Designing a nanobody against DNA polymerase III subunit chi

The target is the chi subunit of DNA polymerase III from Gammaproteobacteria: MTRIDFYLLSSKHANASERTACRLAEKAYNLRHAIYIHTGSQQRTAQMDNLLWTFRDGSFIPHQMHGQDESHNSPVIIGHQTSPDEELTTHHQLLINLDQTVPSFFSRFERVAEIVSADEQQRQAARERFRFYRERGYELETHELAG

The starting binder is a nanobody (VHH) of 126 residues: QVQLVESGGGLVQPGGSLRLSCAASGSIAGRLFFGWYRQAPGKQRELVAHILLFEDTYYADSVKGRFTISRDNAKNTVYLQMNSLKPEDTAVYYCNERRSLSGDPNSVDPKTHDSWGQGTQVTVSS

The target site has a helical part, made of Arg123, Ala126, Arg127, Phe130, Arg131 and Arg134. A loop supplies Gly137, Tyr138 and Glu139, and strands supply Leu8, Leu140, Glu141, Thr142 and Glu144. Residues are numbered sequentially along each chain, not by an antibody scheme.

Every structure and every change in binding described here is computed, not measured. Each round makes substitutions in the parent, the best design so far, and is judged against it. The starting design has no reliable pose on the target, so its residues cannot be assigned contacts.

Round 1. Arg99Lys, in the binder's CDR3, keeps a positive charge but trades the flat guanidinium group for an amine. Arg99 has no known partner. The variant's interface is predicted to bind worse. Its pose is also uncertain, so contacts offer no explanation, and the starting design remains the parent.

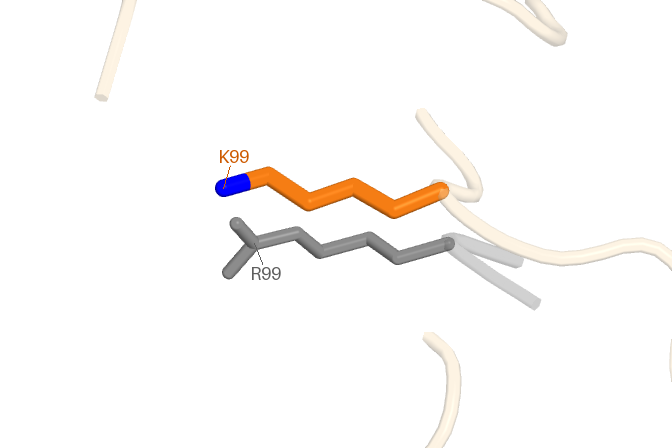
Arg99Lys, with the old side chain gray and the new one orange; target residues, blue in these close-ups, are too distant to be drawn here. The close-ups each come from a single predicted structure, whose polar contacts are dashed; only those that persist from model to model count as bonds in the text.

Round 2. Phe54Ile replaces an aromatic ring in CDR2, whose contacts are unknown, with a smaller, branched side chain. If tested, it should come out behind the parent. No dependable pose emerges. Hydrophobicity alone may not be enough at this position, and Phe54 stays.

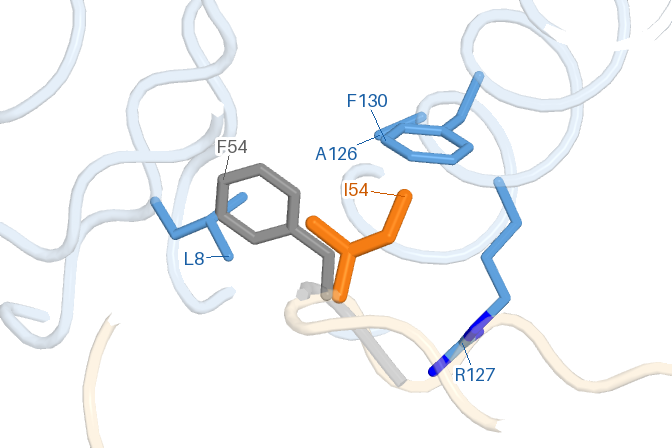
Phe54Ile, with the parent laid onto the new pose, beside target Leu8, Ala126, Arg127 and Phe130.

Round 3. Leu53Trp puts the largest aromatic side chain at the neighboring CDR2 position, where the leucine has no assigned contacts. Predicted affinity declines. The indole may be too bulky, but without a settled pose this is a guess. Leu53 is retained.

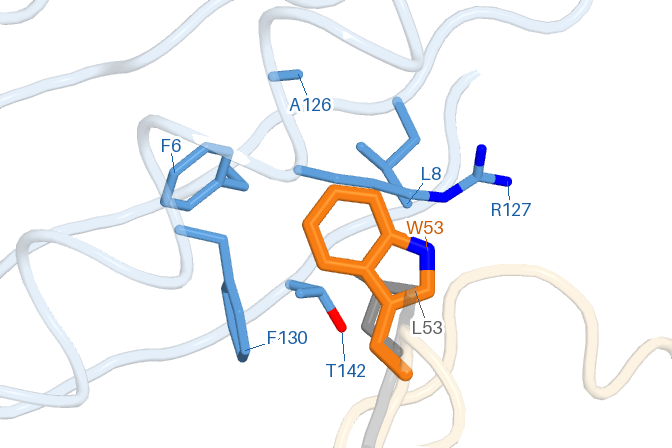
Leu53Trp beside target Phe6, Leu8, Ala126, Arg127, Phe130 and Thr142.

Round 4. Phe54Tyr/Pro105Asn adds a hydroxyl to the CDR2 ring and swaps a rigid CDR3 proline for a polar residue. Neither original residue has a defined partner. In the modelled complex, the variant binds less favorably than the parent. Its placement is unreliable, and the two effects cannot be separated. Both substitutions are dropped.

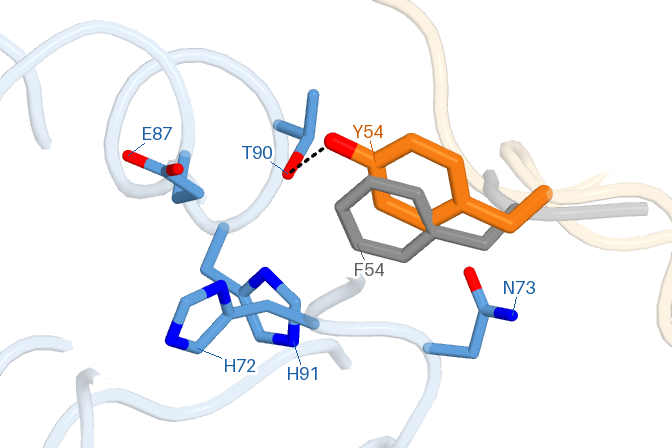
Phe54Tyr, with the parent laid onto the new pose, beside target His72, Asn73, Glu87, Thr90 and His91.

Round 5. His50Glu introduces a negative charge at the start of CDR2, where the histidine has no established contact. Relative to the parent, it makes the predicted interaction weaker. The binder still has no firm position, leaving the cause unclear, and His50 stays.

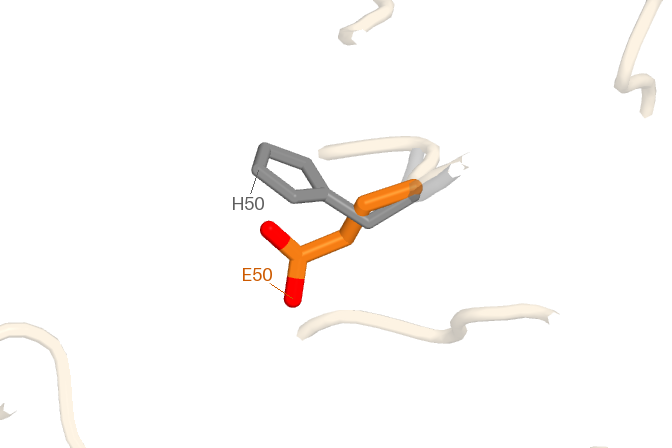
His50Glu, with the parent laid onto the new pose and no target residue near enough to draw.

Round 6. Ser102Asn exchanges a small CDR3 hydroxyl, with no known partner, for a longer amide. The computed bond with the target is weaker than in the parent. Both side chains can form hydrogen bonds, and the uncertain pose does not show why serine is preferred. Ser102 is kept.

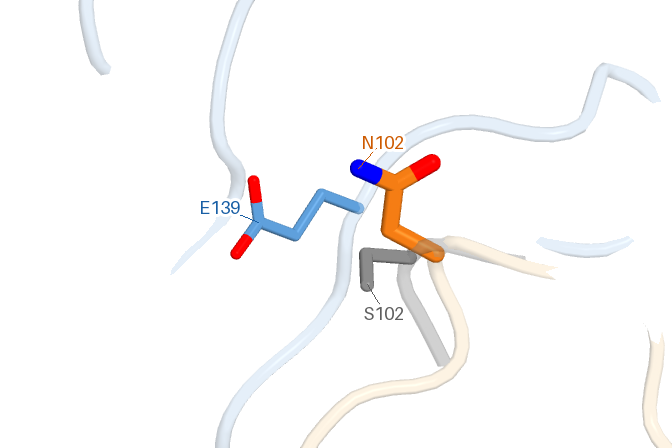
Ser102Asn beside target Glu139.

Round 7. Leu52Phe/Phe54Val enlarges one hydrophobic CDR2 residue and shrinks another, in effect moving the ring along the loop. The contacts of both are undefined in the parent. The new interface is predicted to bind worse. Again no pose is trustworthy. The result agrees with a preference for Phe54, although Phe52 could be responsible, and neither substitution is kept.

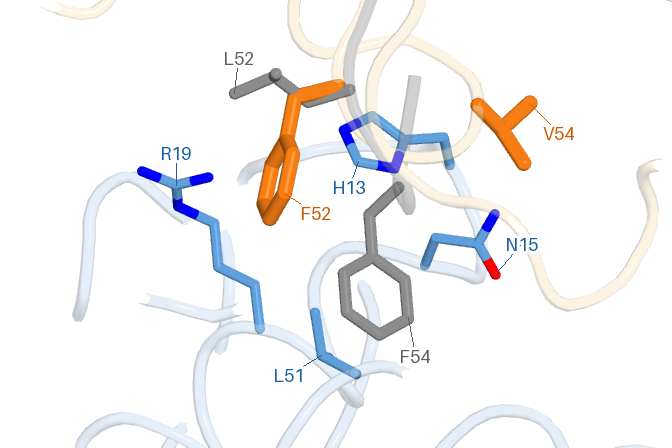
Leu52Phe/Phe54Val, with the parent laid onto the new pose, beside target His13, Asn15, Arg19 and Leu51.

Round 8. Asp56Ser removes a negative charge from CDR2, at a residue with no assigned partner. In a test, this variant would be expected to trail the parent. Its pose is unresolved, but a carboxylate could plausibly be useful near the target's arginine-rich helix. Asp56 stays.

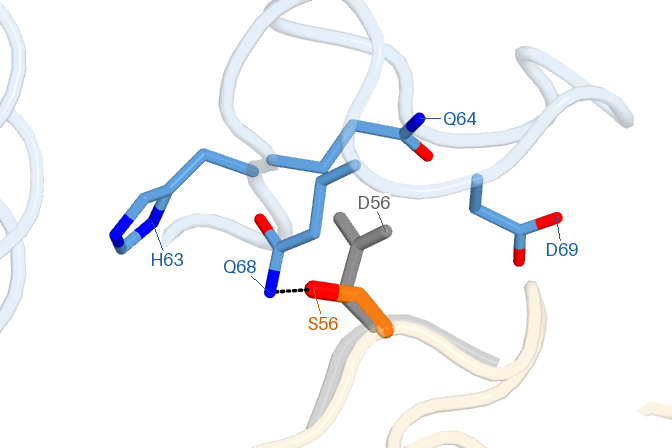
Asp56Ser, with the parent laid onto the new pose, beside target His63, Gln64, Gln68 and Asp69.

Round 9. Ser100Ile/Leu101Thr places two beta-branched residues side by side in CDR3, making the first position hydrophobic and the second more polar. Neither original residue has known contacts. Computed affinity falls. There is no reliable pose to explain this or to apportion the loss, and the parent is unchanged.

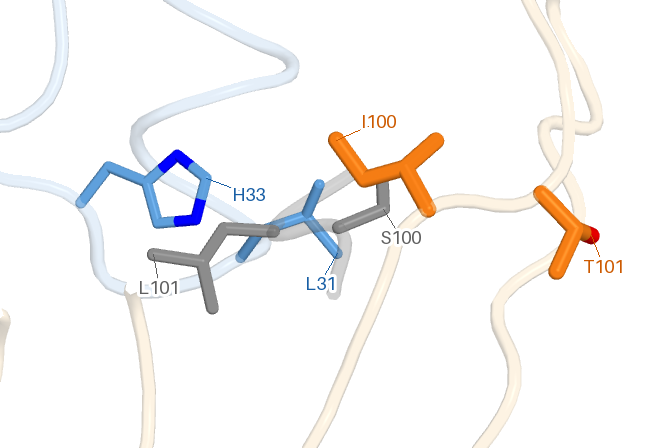
Ser100Ile/Leu101Thr, with the parent laid onto the new pose, beside target Leu31 and His33.

Round 10. Arg99Lys/Ser100His combines the lysine from round 1 with an imidazole next to it in CDR3. Arg99 and Ser100 have no defined partners. In the modelled complex, this variant binds more favorably than the parent, and a credible pose appears. His100 packs against target Glu139 and Glu141, while Lys99 only grazes target Leu140 and Glu141.

Since Arg99Lys alone was unfavorable, the histidine probably drives the gain, though it may depend on the lysine. Its polar ring offers both packing surface and hydrogen-bonding groups, which should suit the two glutamates. The double variant becomes the parent.

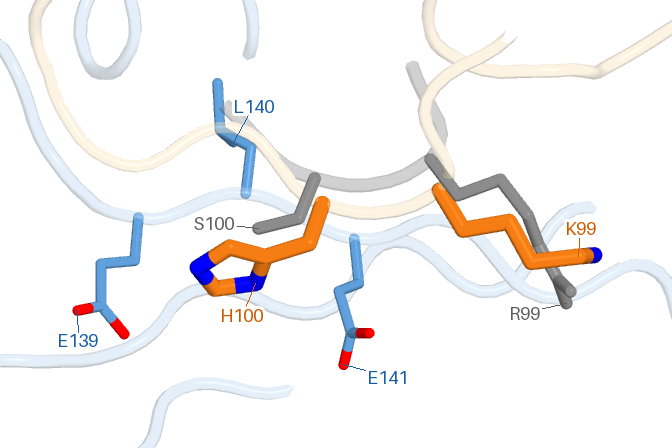
Arg99Lys/Ser100His beside target Glu139, Leu140 and Glu141.

Round 11. Glu55Asp/Pro105Ile shortens an acidic CDR2 side chain and replaces the CDR3 proline with a branched hydrophobic residue. Glu55 has no lasting target contact, and Pro105 just brushes target Arg134. Relative to the parent, the pair makes the predicted interaction much stronger.

Asp55 also makes no lasting contact, but Ile105 now packs against Arg134. An arginine has a hydrocarbon stem as well as a charged tip, and isoleucine may cover that stem better than proline does. Asp55 could also help by shaping CDR2, so neither substitution can take sole credit. Both are carried forward.

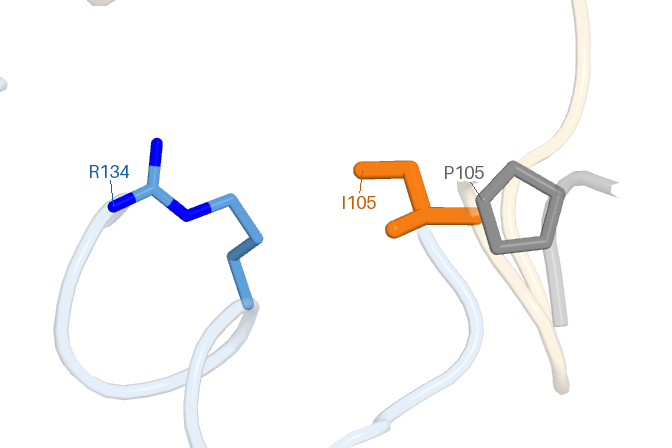
Pro105Ile beside target Arg134.

Round 12. Phe33Tyr adds a hydroxyl to a CDR1 ring that has no steady contact with the target. The bond with the target is computed to be stronger than in the parent. Tyr33 makes no steady contact either, but binder Gly103 gains a backbone-to-backbone hydrogen bond with target Gly137. The effect therefore seems indirect, perhaps a small adjustment in how CDR3 sits. This variant is the new parent.

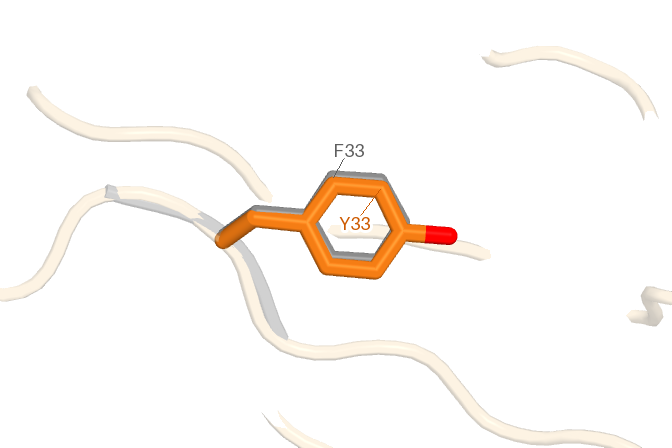
Phe33Tyr, with no target residue near enough to draw.

Round 13. Leu32Asn/Gly103Lys makes a CDR1 residue polar and gives a CDR3 glycine a long, positive side chain. Leu32 packs against target Phe130, Leu140 and Thr142. The Gly103 backbone hydrogen-bonds to target Arg134 and to the backbone of Gly137. The variant's interface is predicted to bind far worse.

The binder takes a different pose. Asn32 lies against target His143 instead of the leucine's partners, and Lys103 keeps the bond to Arg134 but loses the one to Gly137. An amide is probably a poor match for the largely nonpolar patch, and lysine may restrict a backbone that needs glycine's freedom. Either could account for the loss, and both are discarded.

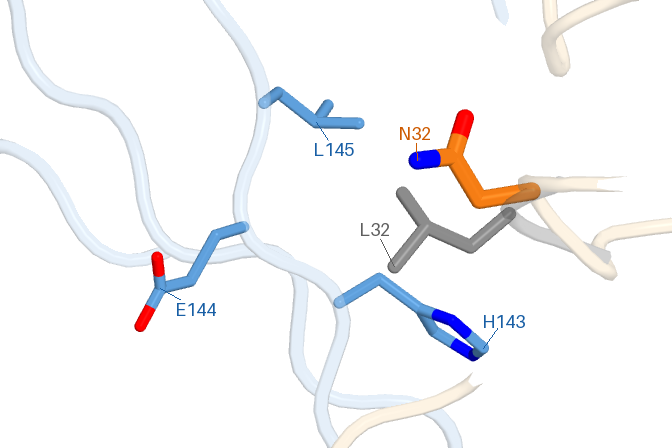
Leu32Asn, with the parent laid onto the new pose, beside target His143, Glu144 and Leu145.

Round 14. Leu52Met replaces a branched CDR2 side chain with a longer, more flexible one. Leu52 packs against target Phe130 and Arg134. If tested, the variant should fall behind the parent.

Met52 keeps both partners, and packing is added elsewhere: binder Leu53 meets target Phe6 and Thr142, and binder Leu101 meets target Leu140. However, binder Gly103 loses its hydrogen bonds to both Arg134 and Gly137. Methionine may shift the fit enough to disturb CDR3, with the extra packing failing to compensate. Leu52 stays.

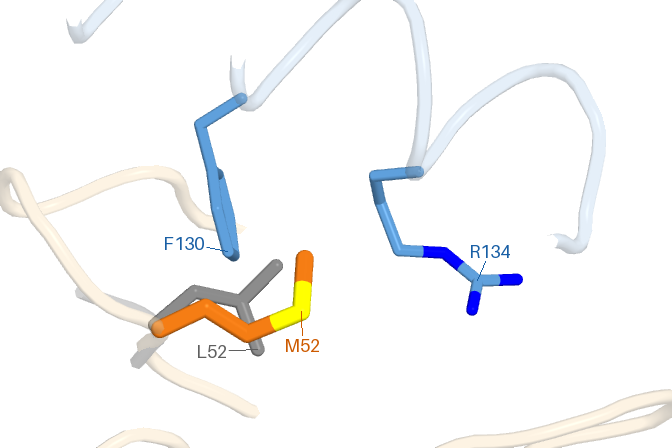
Leu52Met beside target Phe130 and Arg134.

Round 15. Gly30Pro/Phe54Trp stiffens CDR1 and enlarges the CDR2 ring. The Gly30 backbone hydrogen-bonds to target Thr142 and Glu144. Phe54 packs against target Ala126, Arg127 and Phe130, and its backbone hydrogen-bonds to Arg127. Predicted affinity declines sharply.

Pro30 only skims Thr142 and Glu144, and the hydrogen bonds are gone, plausibly because proline constrains the backbone and has no amide hydrogen to donate. Trp54 keeps its packing partners but loses the backbone bond. Binder Asp56 gains a salt bridge to target Arg134, yet binder Leu32, Leu52 and His100 lose their packing on target Leu140, Phe130 and Glu141, respectively. The disturbance reaches all three loops and cannot be pinned on one substitution. Neither is kept.

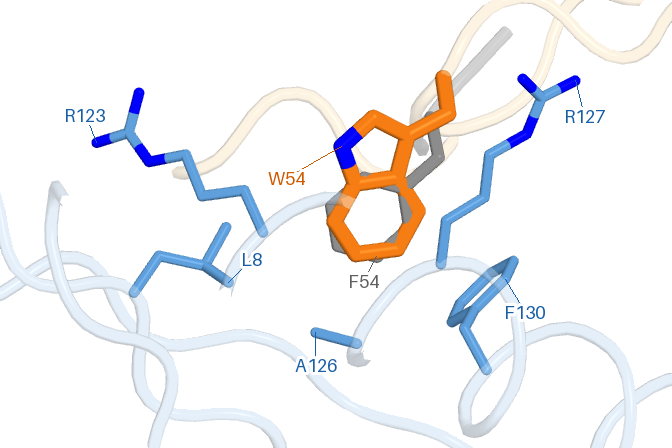
Phe54Trp beside target Leu8, Arg123, Ala126, Arg127 and Phe130.

The best design overall comes from round 12 and carries Phe33Tyr/Glu55Asp/Arg99Lys/Ser100His/Pro105Ile. It has a confidently modelled interface and is predicted to bind far better than the starting design.

Its sequence is: QVQLVESGGGLVQPGGSLRLSCAASGSIAGRLYFGWYRQAPGKQRELVAHILLFDDTYYADSVKGRFTISRDNAKNTVYLQMNSLKPEDTAVYYCNERKHLSGDINSVDPKTHDSWGQGTQVTVSS

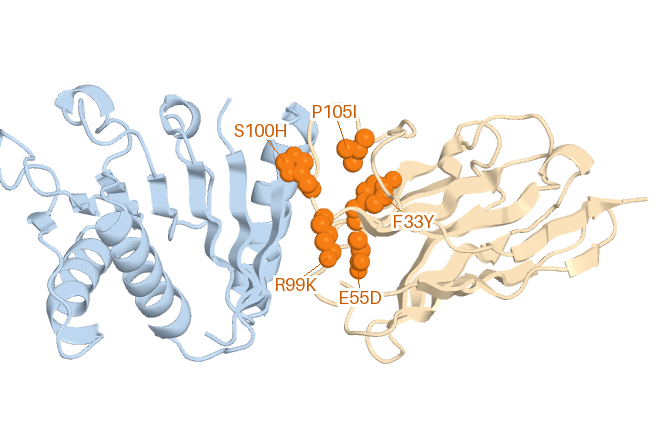
The whole final complex, with the target pale blue, the binder pale orange and the side chains that differ from the start shown as orange spheres.

For this target, the predictions favor a hydrophobic cluster around its Phe130, made of binder Leu32, Leu52, Leu53 and Phe54. Leu32 also covers target Leu140 and Thr142, Leu53 reaches target Leu8, and Phe54 lies against the helix. Leucine and phenylalanine appear to be the right sizes, since every variant that altered this cluster fared worse, though several carried a second substitution.

Around the cluster, the predictions favor side chains matched to the target's charged residues. Binder Asp56 forms salt bridges with target Arg127 and Arg131, while hydrophobic Leu52 and Ile105 pack on target Arg134. Binder His100 packs on target Glu139 and Glu141 and hydrogen-bonds to the latter, with the small Ser102 also resting on Glu139. Tyr33, and possibly Asp55, seem to help without steady contact.

Finally, the predictions favor preserving the binder's backbone hydrogen bonds: Gly30 to target Thr142 and Glu144, Phe54 to Arg127, Leu101 to Leu140, and Gly103 to Arg134 and Gly137. They argue against replacing those glycines, removing the charge at position 56, or making the cluster bulkier or more polar, especially when added packing costs backbone hydrogen bonds.